# Mutating a nanobody against a glutaredoxin domain-containing protein

The surface this nanobody covers, on a glutaredoxin domain-containing protein from Bacillaceae, spans an acidic helix, a small hydrophobic patch and the edge of a strand with its neighbouring loops.

Target sequence: MRHRNVEVFISDNCKQSEQVMDQLDKWNISYSVKNITNSPAVLKEMQAHSVYSTPLVLVNGEKVHGFQKNKLQQMLGLINRMHSSRTQFSY

Starting nanobody: EVQLVESGGGLVQPGGSLTLSCAASAFSLRLYYAAWYRQAPGKKRELVAGISRGGGTSYMDSVKGRFTISRDNAKNSVYLQMNSLRAEDTAVYYCATSNTSNTFTPSVWGQGTLVTVSS

Here is the predicted structure of the unmutated complex.
């Protein structure tokens, strides 16, 4: 099996948290969710990564703060140039 | 504090219909994969139907075509429409959400609602 351990710290009413989850869903990436809203223990866990706002994505323990689509794509091993390589490099 | 509360269970004759409802409180259902499970006496709890954050649905084979899962994020609720009920559908039905995408590792469970299909 090809495993990527993806964890996403989110909060209620956070647009970037939803953007991260929407993008991971589009890429068909499995992930687990940790919601800091009303959860001091989860908030402390996120802050132990020196991150103080959601979203925080951990890809095999490596952090991505905020919704950074291109960085996530690279860290997940997805071809972010698939659309452009189709026009330029497929030849 | 976070809760899922099921309702709508009851006694129904074979061939009948029921609608189960599941309301979330203290958290937003739209952020999670949601599912209905059931457990008949002496049997393992089994996944009946799931619905993704984007509305994609899946069903166990024996209920496909008879049951419909849906969500209404504005009402913070998930539903299970059960048609053409059979005696084998008799079980306690549970609503659950998962902290994982597309997999069923439930983290929040409802208390369950009993569905009895009997003449």

Each effect on binding described here comes from a calculation on modelled structures, and none from an experiment. Numbering runs sequentially along each chain, with no antibody scheme. Every mutation is in the nanobody, and each variant is compared with the parent sequence it is built on, the best design so far.

Variant 1. Glycine 54 to arginine in CDR2 comes with serine 107 to glycine in CDR3, and neither original residue keeps a contact with the target. Predicted engagement improves over the parent sequence, so both mutations carry forward. Arg54 rests against target Asp25, while Gly107 has no partner. Positive charge beside the acidic helix may help, but the two effects cannot be separated.

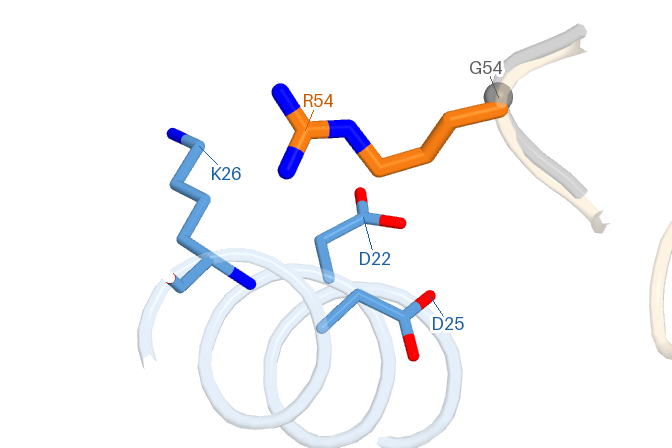
Glycine 54 to arginine, with the old residue in gray, the new one in orange and target Asp22, Asp25 and Lys26 in blue. Each close-up shows one of several predicted models, with close polar atoms joined by dashes; some don't hold up in repeat predictions, and the text doesn't count them.

Variant 2. Arginine 30 to serine is paired with arginine 53 to phenylalanine. Arg30, in CDR1, forms a salt bridge with target Glu18, while Arg53 bridges to target Asp22 and Asp25 and lies against Met21. In short, the prediction is far worse. No reliable bound position emerges, plausibly because neither replacement can complement the helix's negative charge.

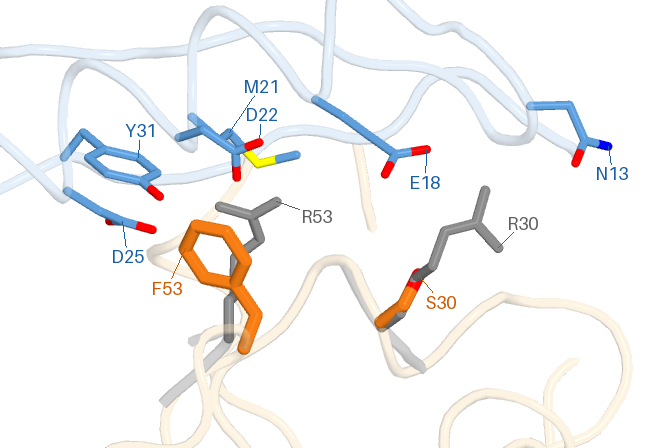
Arginine 30 to serine and arginine 53 to phenylalanine, overlaid on the parent pose near target Glu18, Met21, Asp22 and Asp25.

Variant 3. Arginine 30 to glutamine changes the partner of target Glu18, and asparagine 99 to leucine changes a CDR3 residue whose backbone hydrogen-bonds to that of target Val33. Binding is expected to get much weaker. The modelled placement is uncertain. Glutamine is polar but cannot form a salt bridge, and leucine might also unsettle the loop.

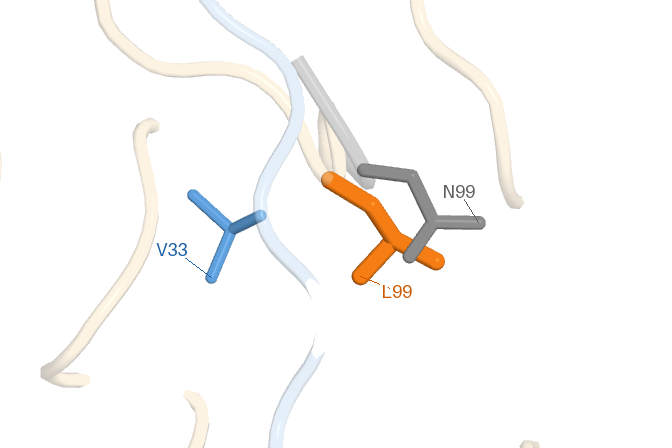
Asparagine 99 to leucine beside target Val33.

Variant 4. Arginine 53 to glutamate and asparagine 99 to tryptophan alter residues that meet the target's acidic helix and Val33 backbone, respectively. This variant is predicted to bind far less tightly than the parent sequence, and it has no dependable pose. Glutamate would probably repel target Asp22 and Asp25, and the bulky tryptophan may crowd the strand.

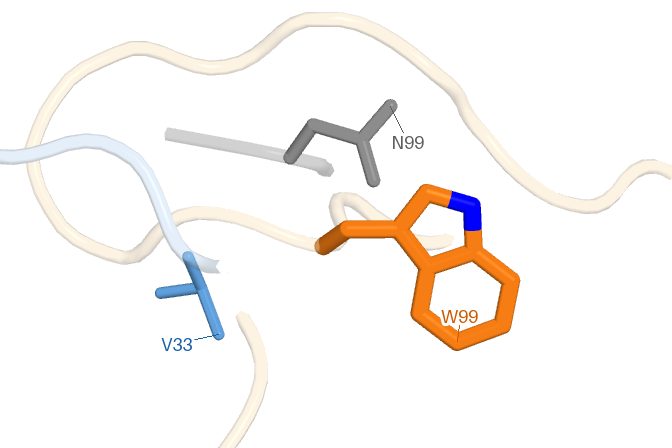
Asparagine 99 to tryptophan, overlaid on the parent pose beside target Val33.

Variant 5. Arginine 53 to lysine, at the acidic helix, accompanies serine 101 to leucine. Ser101 sits against target Tyr31 and hydrogen-bonds to its backbone through both main chain and side chain. Computed engagement drops sharply, leaving the binding mode unclear. Lysine keeps the charge, so the cost may lie in losing arginine's broad hydrogen-bonding group, serine's hydroxyl, or both.

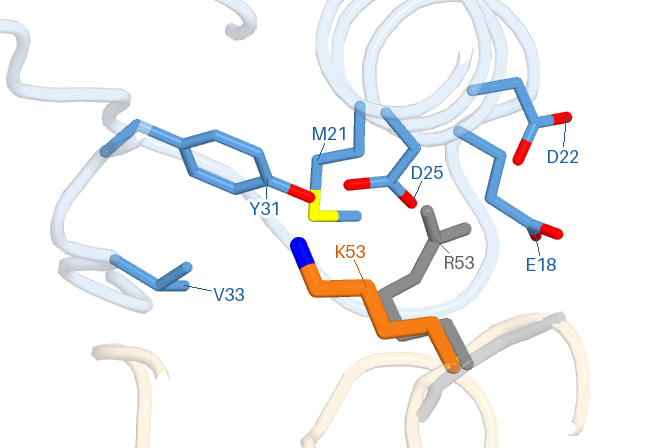
Arginine 53 to lysine, overlaid on the parent pose near target Met21, Asp22 and Asp25.

Variant 6. Serine 28 to asparagine and tyrosine 32 to serine both fall in CDR1. Ser28 has no lasting contact, whereas Tyr32 hydrogen-bonds to target Asn35. In a word, the prediction is worse. The nanobody shifts, and Asn28 meets target Asp12 with a backbone hydrogen bond, but Ser32 holds nothing. Serine is probably too short to replace tyrosine, and the new contact apparently does not compensate.

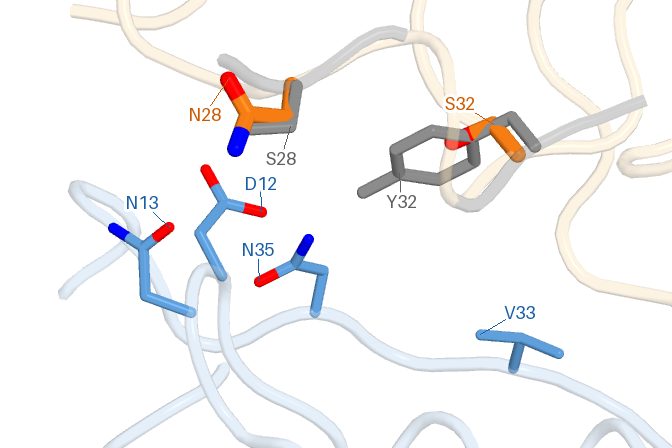
Serine 28 to asparagine and tyrosine 32 to serine near target Asp12, Asn13, Val33 and Asn35.

Variant 7. Arginine 54 to serine is combined with asparagine 102 to leucine. In the parent sequence, Arg54 leans on target Asp25, and Asn102 touches and hydrogen-bonds to target Ser30. The expected effect is stronger binding, and both mutations are kept. Ser54 makes no regular contact, Leu102 lies against target Asn28 and Ser30, and the nanobody's Ser101 gains a backbone hydrogen bond to target Ser30. Better CDR3 packing may be responsible, though neither mutation is tested alone.

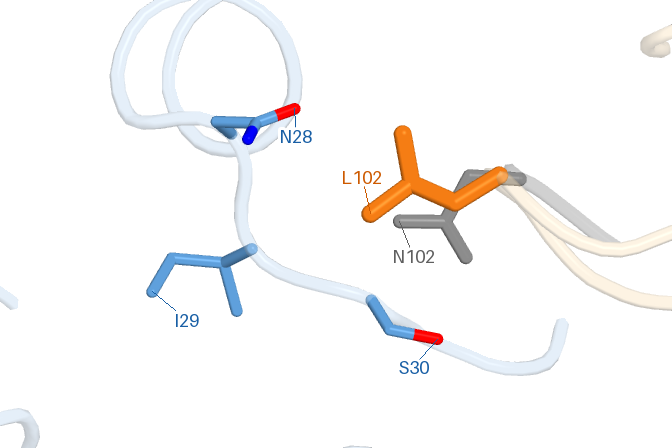
Asparagine 102 to leucine beside target Asn28, Ile29 and Ser30.

Variant 8. Tyrosine 33 to proline replaces a CDR1 residue that, in the current parent sequence, touches and hydrogen-bonds to target Asp25. Taken alone, this mutation gives far tighter predicted binding, and it carries forward. Pro33 has no persistent target contact, and the bond from nanobody Ser101 to target Ser30 disappears, so the contacts do not explain the gain. Proline restricts the backbone and might hold the loop in a favorable shape.

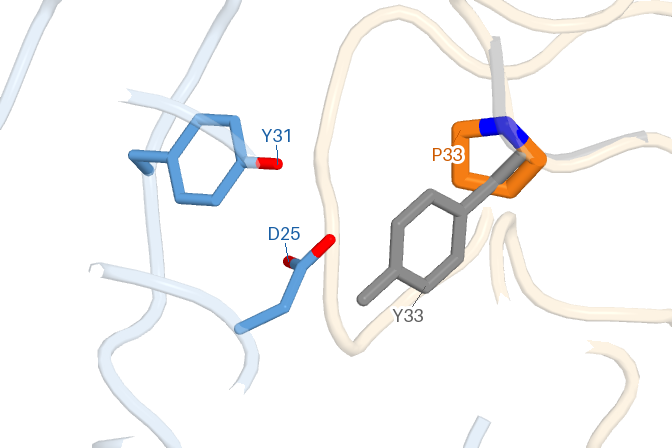
Tyrosine 33 to proline near target Asp25 and Tyr31.

Variant 9. Arginine 53 to glutamate and leucine 102 to aspartate change the partner of target Met21, Asp22 and Asp25 and the residue resting on target Ser30. Modelled engagement is greatly reduced, with no trustworthy pose. Both mutations bring negative charge toward an acidic surface, so repulsion and lost salt bridges are likely causes.

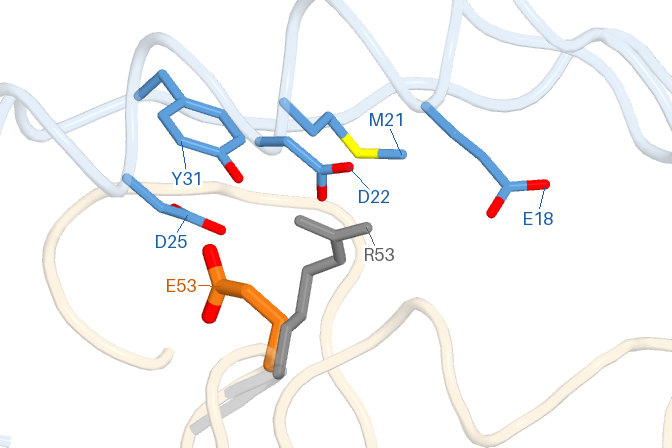
Arginine 53 to glutamate, overlaid on the parent pose near target Met21, Asp22 and Asp25.

Variant 10. Glycine 56 to isoleucine and phenylalanine 104 to methionine affect CDR2 and CDR3 residues with no stable hold on the target. The computed verdict is neutral, and the parent sequence stays. Neither new side chain finds a partner, which may be why both are tolerated.

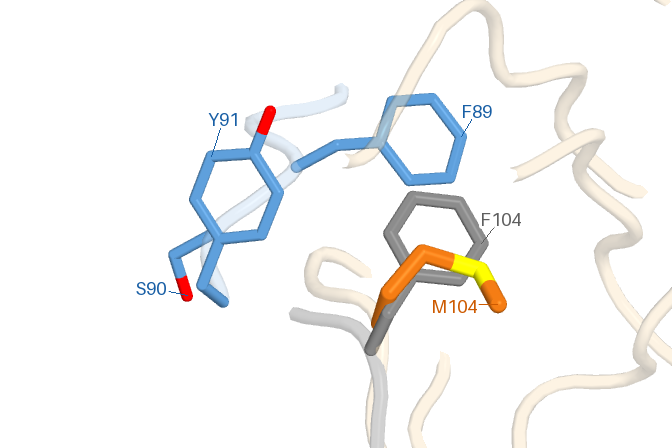
Phenylalanine 104 to methionine near target Phe89, Ser90 and Tyr91.

Variant 11. Serine 101 to valine comes with leucine 102 to asparagine. The Ser101 hydroxyl now bonds to the backbone of target Ile29 and Tyr31, and Leu102 touches target Ser30. Binding is predicted to become much weaker. Val101 keeps the main-chain pairing and packing with target Tyr31 but has no hydroxyl. Asn102 hydrogen-bonds to target Asp25, Ile29 and Ser30, while nanobody Tyr32 and Thr103 pick up target Val33 and Ser30, respectively. These additions apparently cannot replace serine's bonds, leucine's packing, or both.

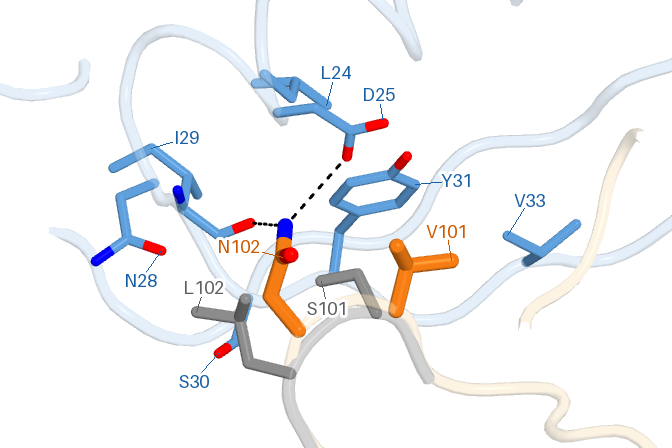
Serine 101 to valine and leucine 102 to asparagine near target Asp25, Ile29, Ser30 and Tyr31.

Variant 12. Phenylalanine 104 to leucine swaps a ring that has no regular target contact for a branched side chain. The variant is expected to bind about as tightly as the parent sequence and is not adopted. Leu104 also stays free of the target, suggesting that aromatic character matters little here.

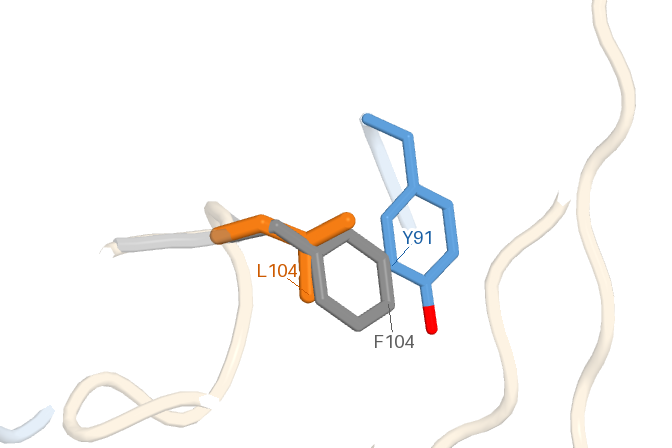
Phenylalanine 104 to leucine near target Tyr91.

Variant 13. Glycine 56 to proline and phenylalanine 104 to arginine revisit positions without lasting contacts. Predicted engagement falls far below that of the parent sequence. Neither new residue engages the target, but the nanobody moves and its Leu102 loses target Ser30. The cause seems indirect: proline may distort CDR2, or a charge may be unwelcome where methionine and leucine are tolerated.

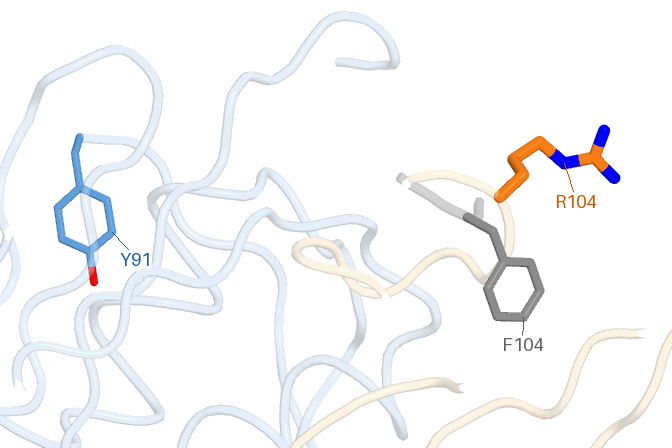
Phenylalanine 104 to arginine near target Tyr91.

Variant 14. Threonine 105 to serine removes a methyl group from a CDR3 residue with no consistent target partner. The prediction is best summed up as neutral, so the parent sequence stands. The pose changes, but Ser105 likewise makes no contact, and the methyl group appears dispensable.

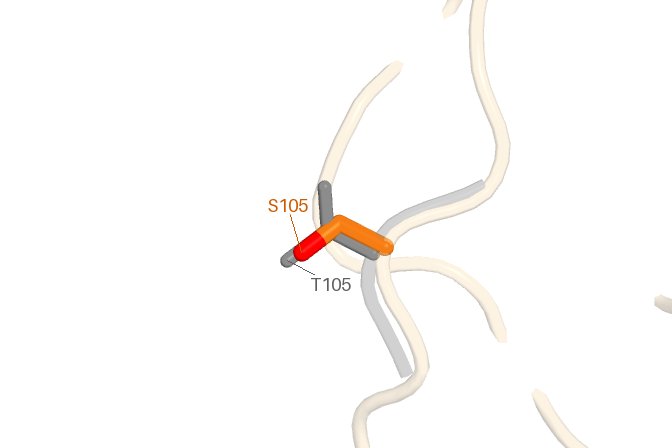
Threonine 105 to serine, with no target residue near enough to draw.

Variant 15. Leucine 31 to lysine joins serine 101 to isoleucine. Leu31, in CDR1, nestles among target Ile10, Asp12, Glu18 and Met21, while Ser101 bonds to the target backbone at Ile29 and Tyr31. The computed effect is much weaker binding, with no well-defined complex. Despite the nearby acids, lysine may suit the hydrophobic patch poorly, and isoleucine cannot make serine's side-chain bonds.

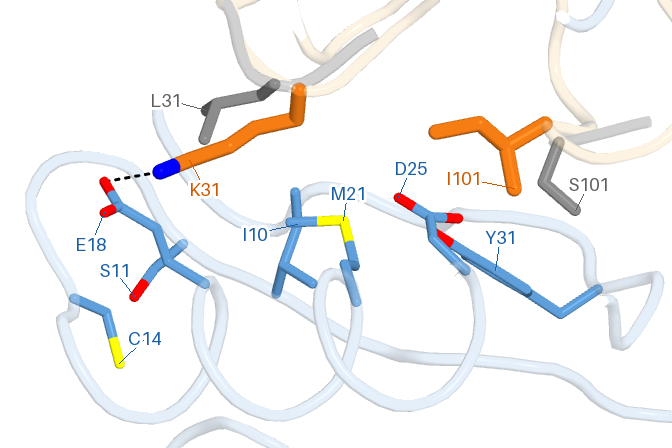
Leucine 31 to lysine and serine 101 to isoleucine near target Ile10, Glu18, Met21 and Tyr31.

Variant 16. Tyrosine 32 to tryptophan changes the hydrogen-bond partner of target Asn35, and serine 52 to aspartate changes a CDR2 residue without a regular contact. The variant is modelled to bind far less tightly than the parent sequence, and its placement is unreliable. The larger ring lacks tyrosine's hydroxyl, and aspartate may offset the charge of the nanobody's Arg53. Either could contribute.

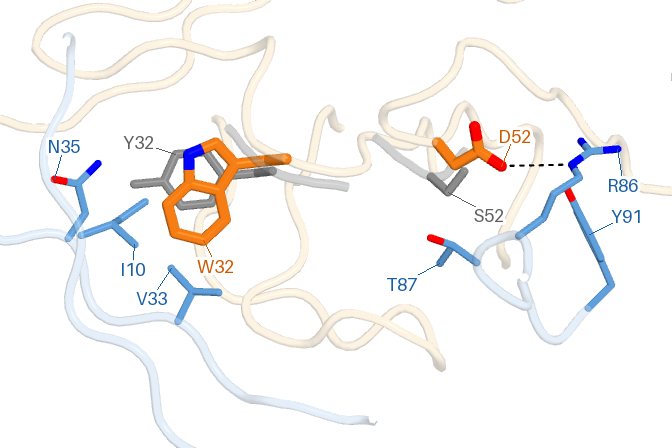
Tyrosine 32 to tryptophan and serine 52 to aspartate, with target residues including Ile10, Val33, Asn35 and Tyr91.

Variant 17. Serine 52 to threonine is paired with serine 101 to valine. Of these serines, only Ser101 holds the target, at Ile29 and Tyr31. Expected engagement is greatly reduced. In a shifted pose, Thr52 has no partner, while Val101 keeps its pairing with target Tyr31 and adds a backbone bond to target Ser30. As in variant 11, the missing hydroxyl is a suspect, though neither variant isolates it.

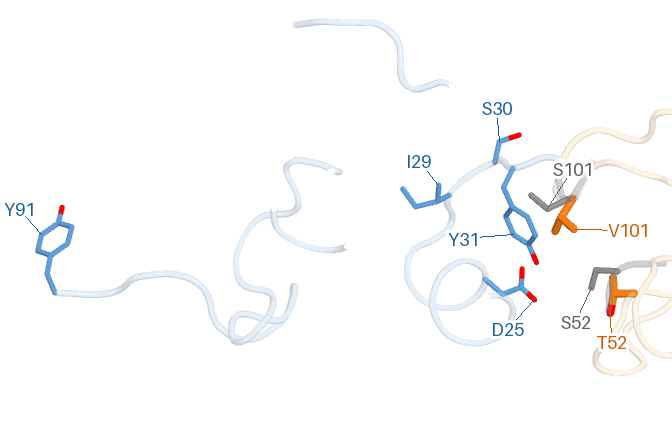
Serine 52 to threonine and serine 101 to valine near target Asp25, Ile29, Ser30 and Tyr31.

Variant 18. Phenylalanine 27 to lysine replaces a CDR1 ring that only grazes target Asp12. The one-word forecast is worse. Lys27 forms no steady contact, even with that acid nearby, and the nanobody repositions. So faint a contact hardly explains the loss, and the ring may instead support the shape of CDR1.

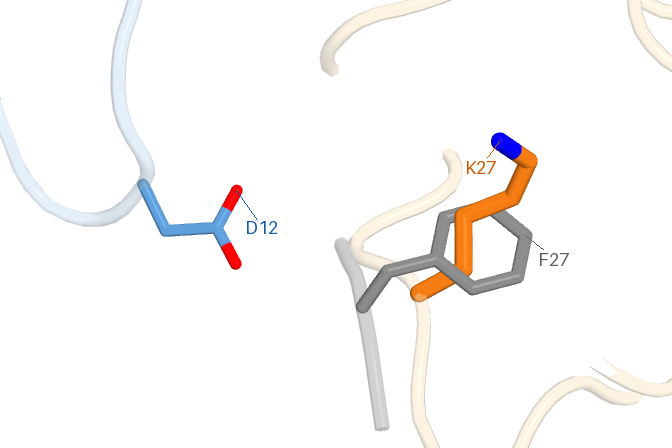
Phenylalanine 27 to lysine beside target Asp12.

Variant 19. Leucine 31 to isoleucine and arginine 53 to glutamine alter the residue covering target Ile10 and Met21 and the one bridging to target Asp22 and Asp25. Predicted binding gets much weaker, and no convincing pose results. Glutamine gives up the charge, and isoleucine's branching nearer the backbone may fit the patch less well.

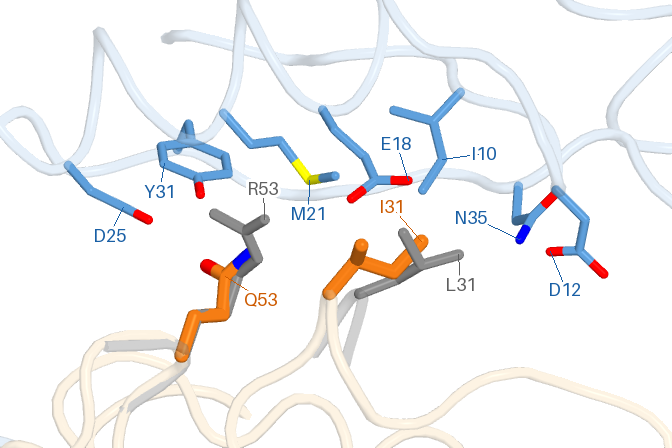
Leucine 31 to isoleucine and arginine 53 to glutamine, overlaid on the parent pose near target Ile10, Met21 and Asp25.

The best design overall is variant 8, which has a confidently modelled interface and far better predicted binding than the start. Its net changes are tyrosine 33 to proline, glycine 54 to serine, asparagine 102 to leucine and serine 107 to glycine.

Final nanobody: EVQLVESGGGLVQPGGSLTLSCAASAFSLRLYPAAWYRQAPGKKRELVAGISRSGGTSYMDSVKGRFTISRDNAKNSVYLQMNSLRAEDTAVYYCATSNTSLTFTPGVWGQGTLVTVSS

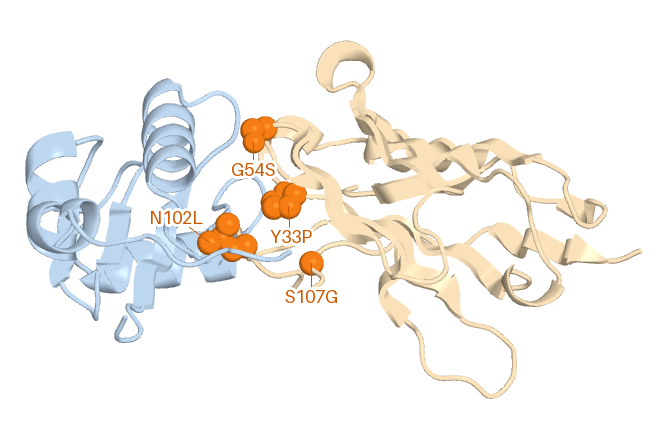
The final complex, with the target in pale blue, the nanobody in pale orange and the side chains that differ from the start as orange spheres.

Against this target, the predictions favor arginines at nanobody positions 30 and 53 to meet the helix's Glu18, Asp22 and Asp25, a leucine at 31 to cover target Ile10 and Met21, and a tyrosine at 32 to reach target Asn35. They also favor a CDR3 that runs along the target strand, with nanobody Asn99 and Ser101 pairing backbone to backbone and Thr100 against target Ser32. Position 101 appears to need serine's small size and hydroxyl, with leucine beside it at 102 resting on target Ser30. These preferences are inferred from modelled contacts and paired mutations. Single mutations support proline over tyrosine at 33 and phenylalanine over lysine at 27, although both favored residues have little or no contact with the target.

The predictions disfavor designs that replace the helix-facing arginines, bring acids toward that helix, put a charge at 31, or place a hydrophobic side chain at 101. There is more freedom at 104, among hydrophobic residues, and at 105, but proline at 56 together with arginine at 104 is a combination to avoid.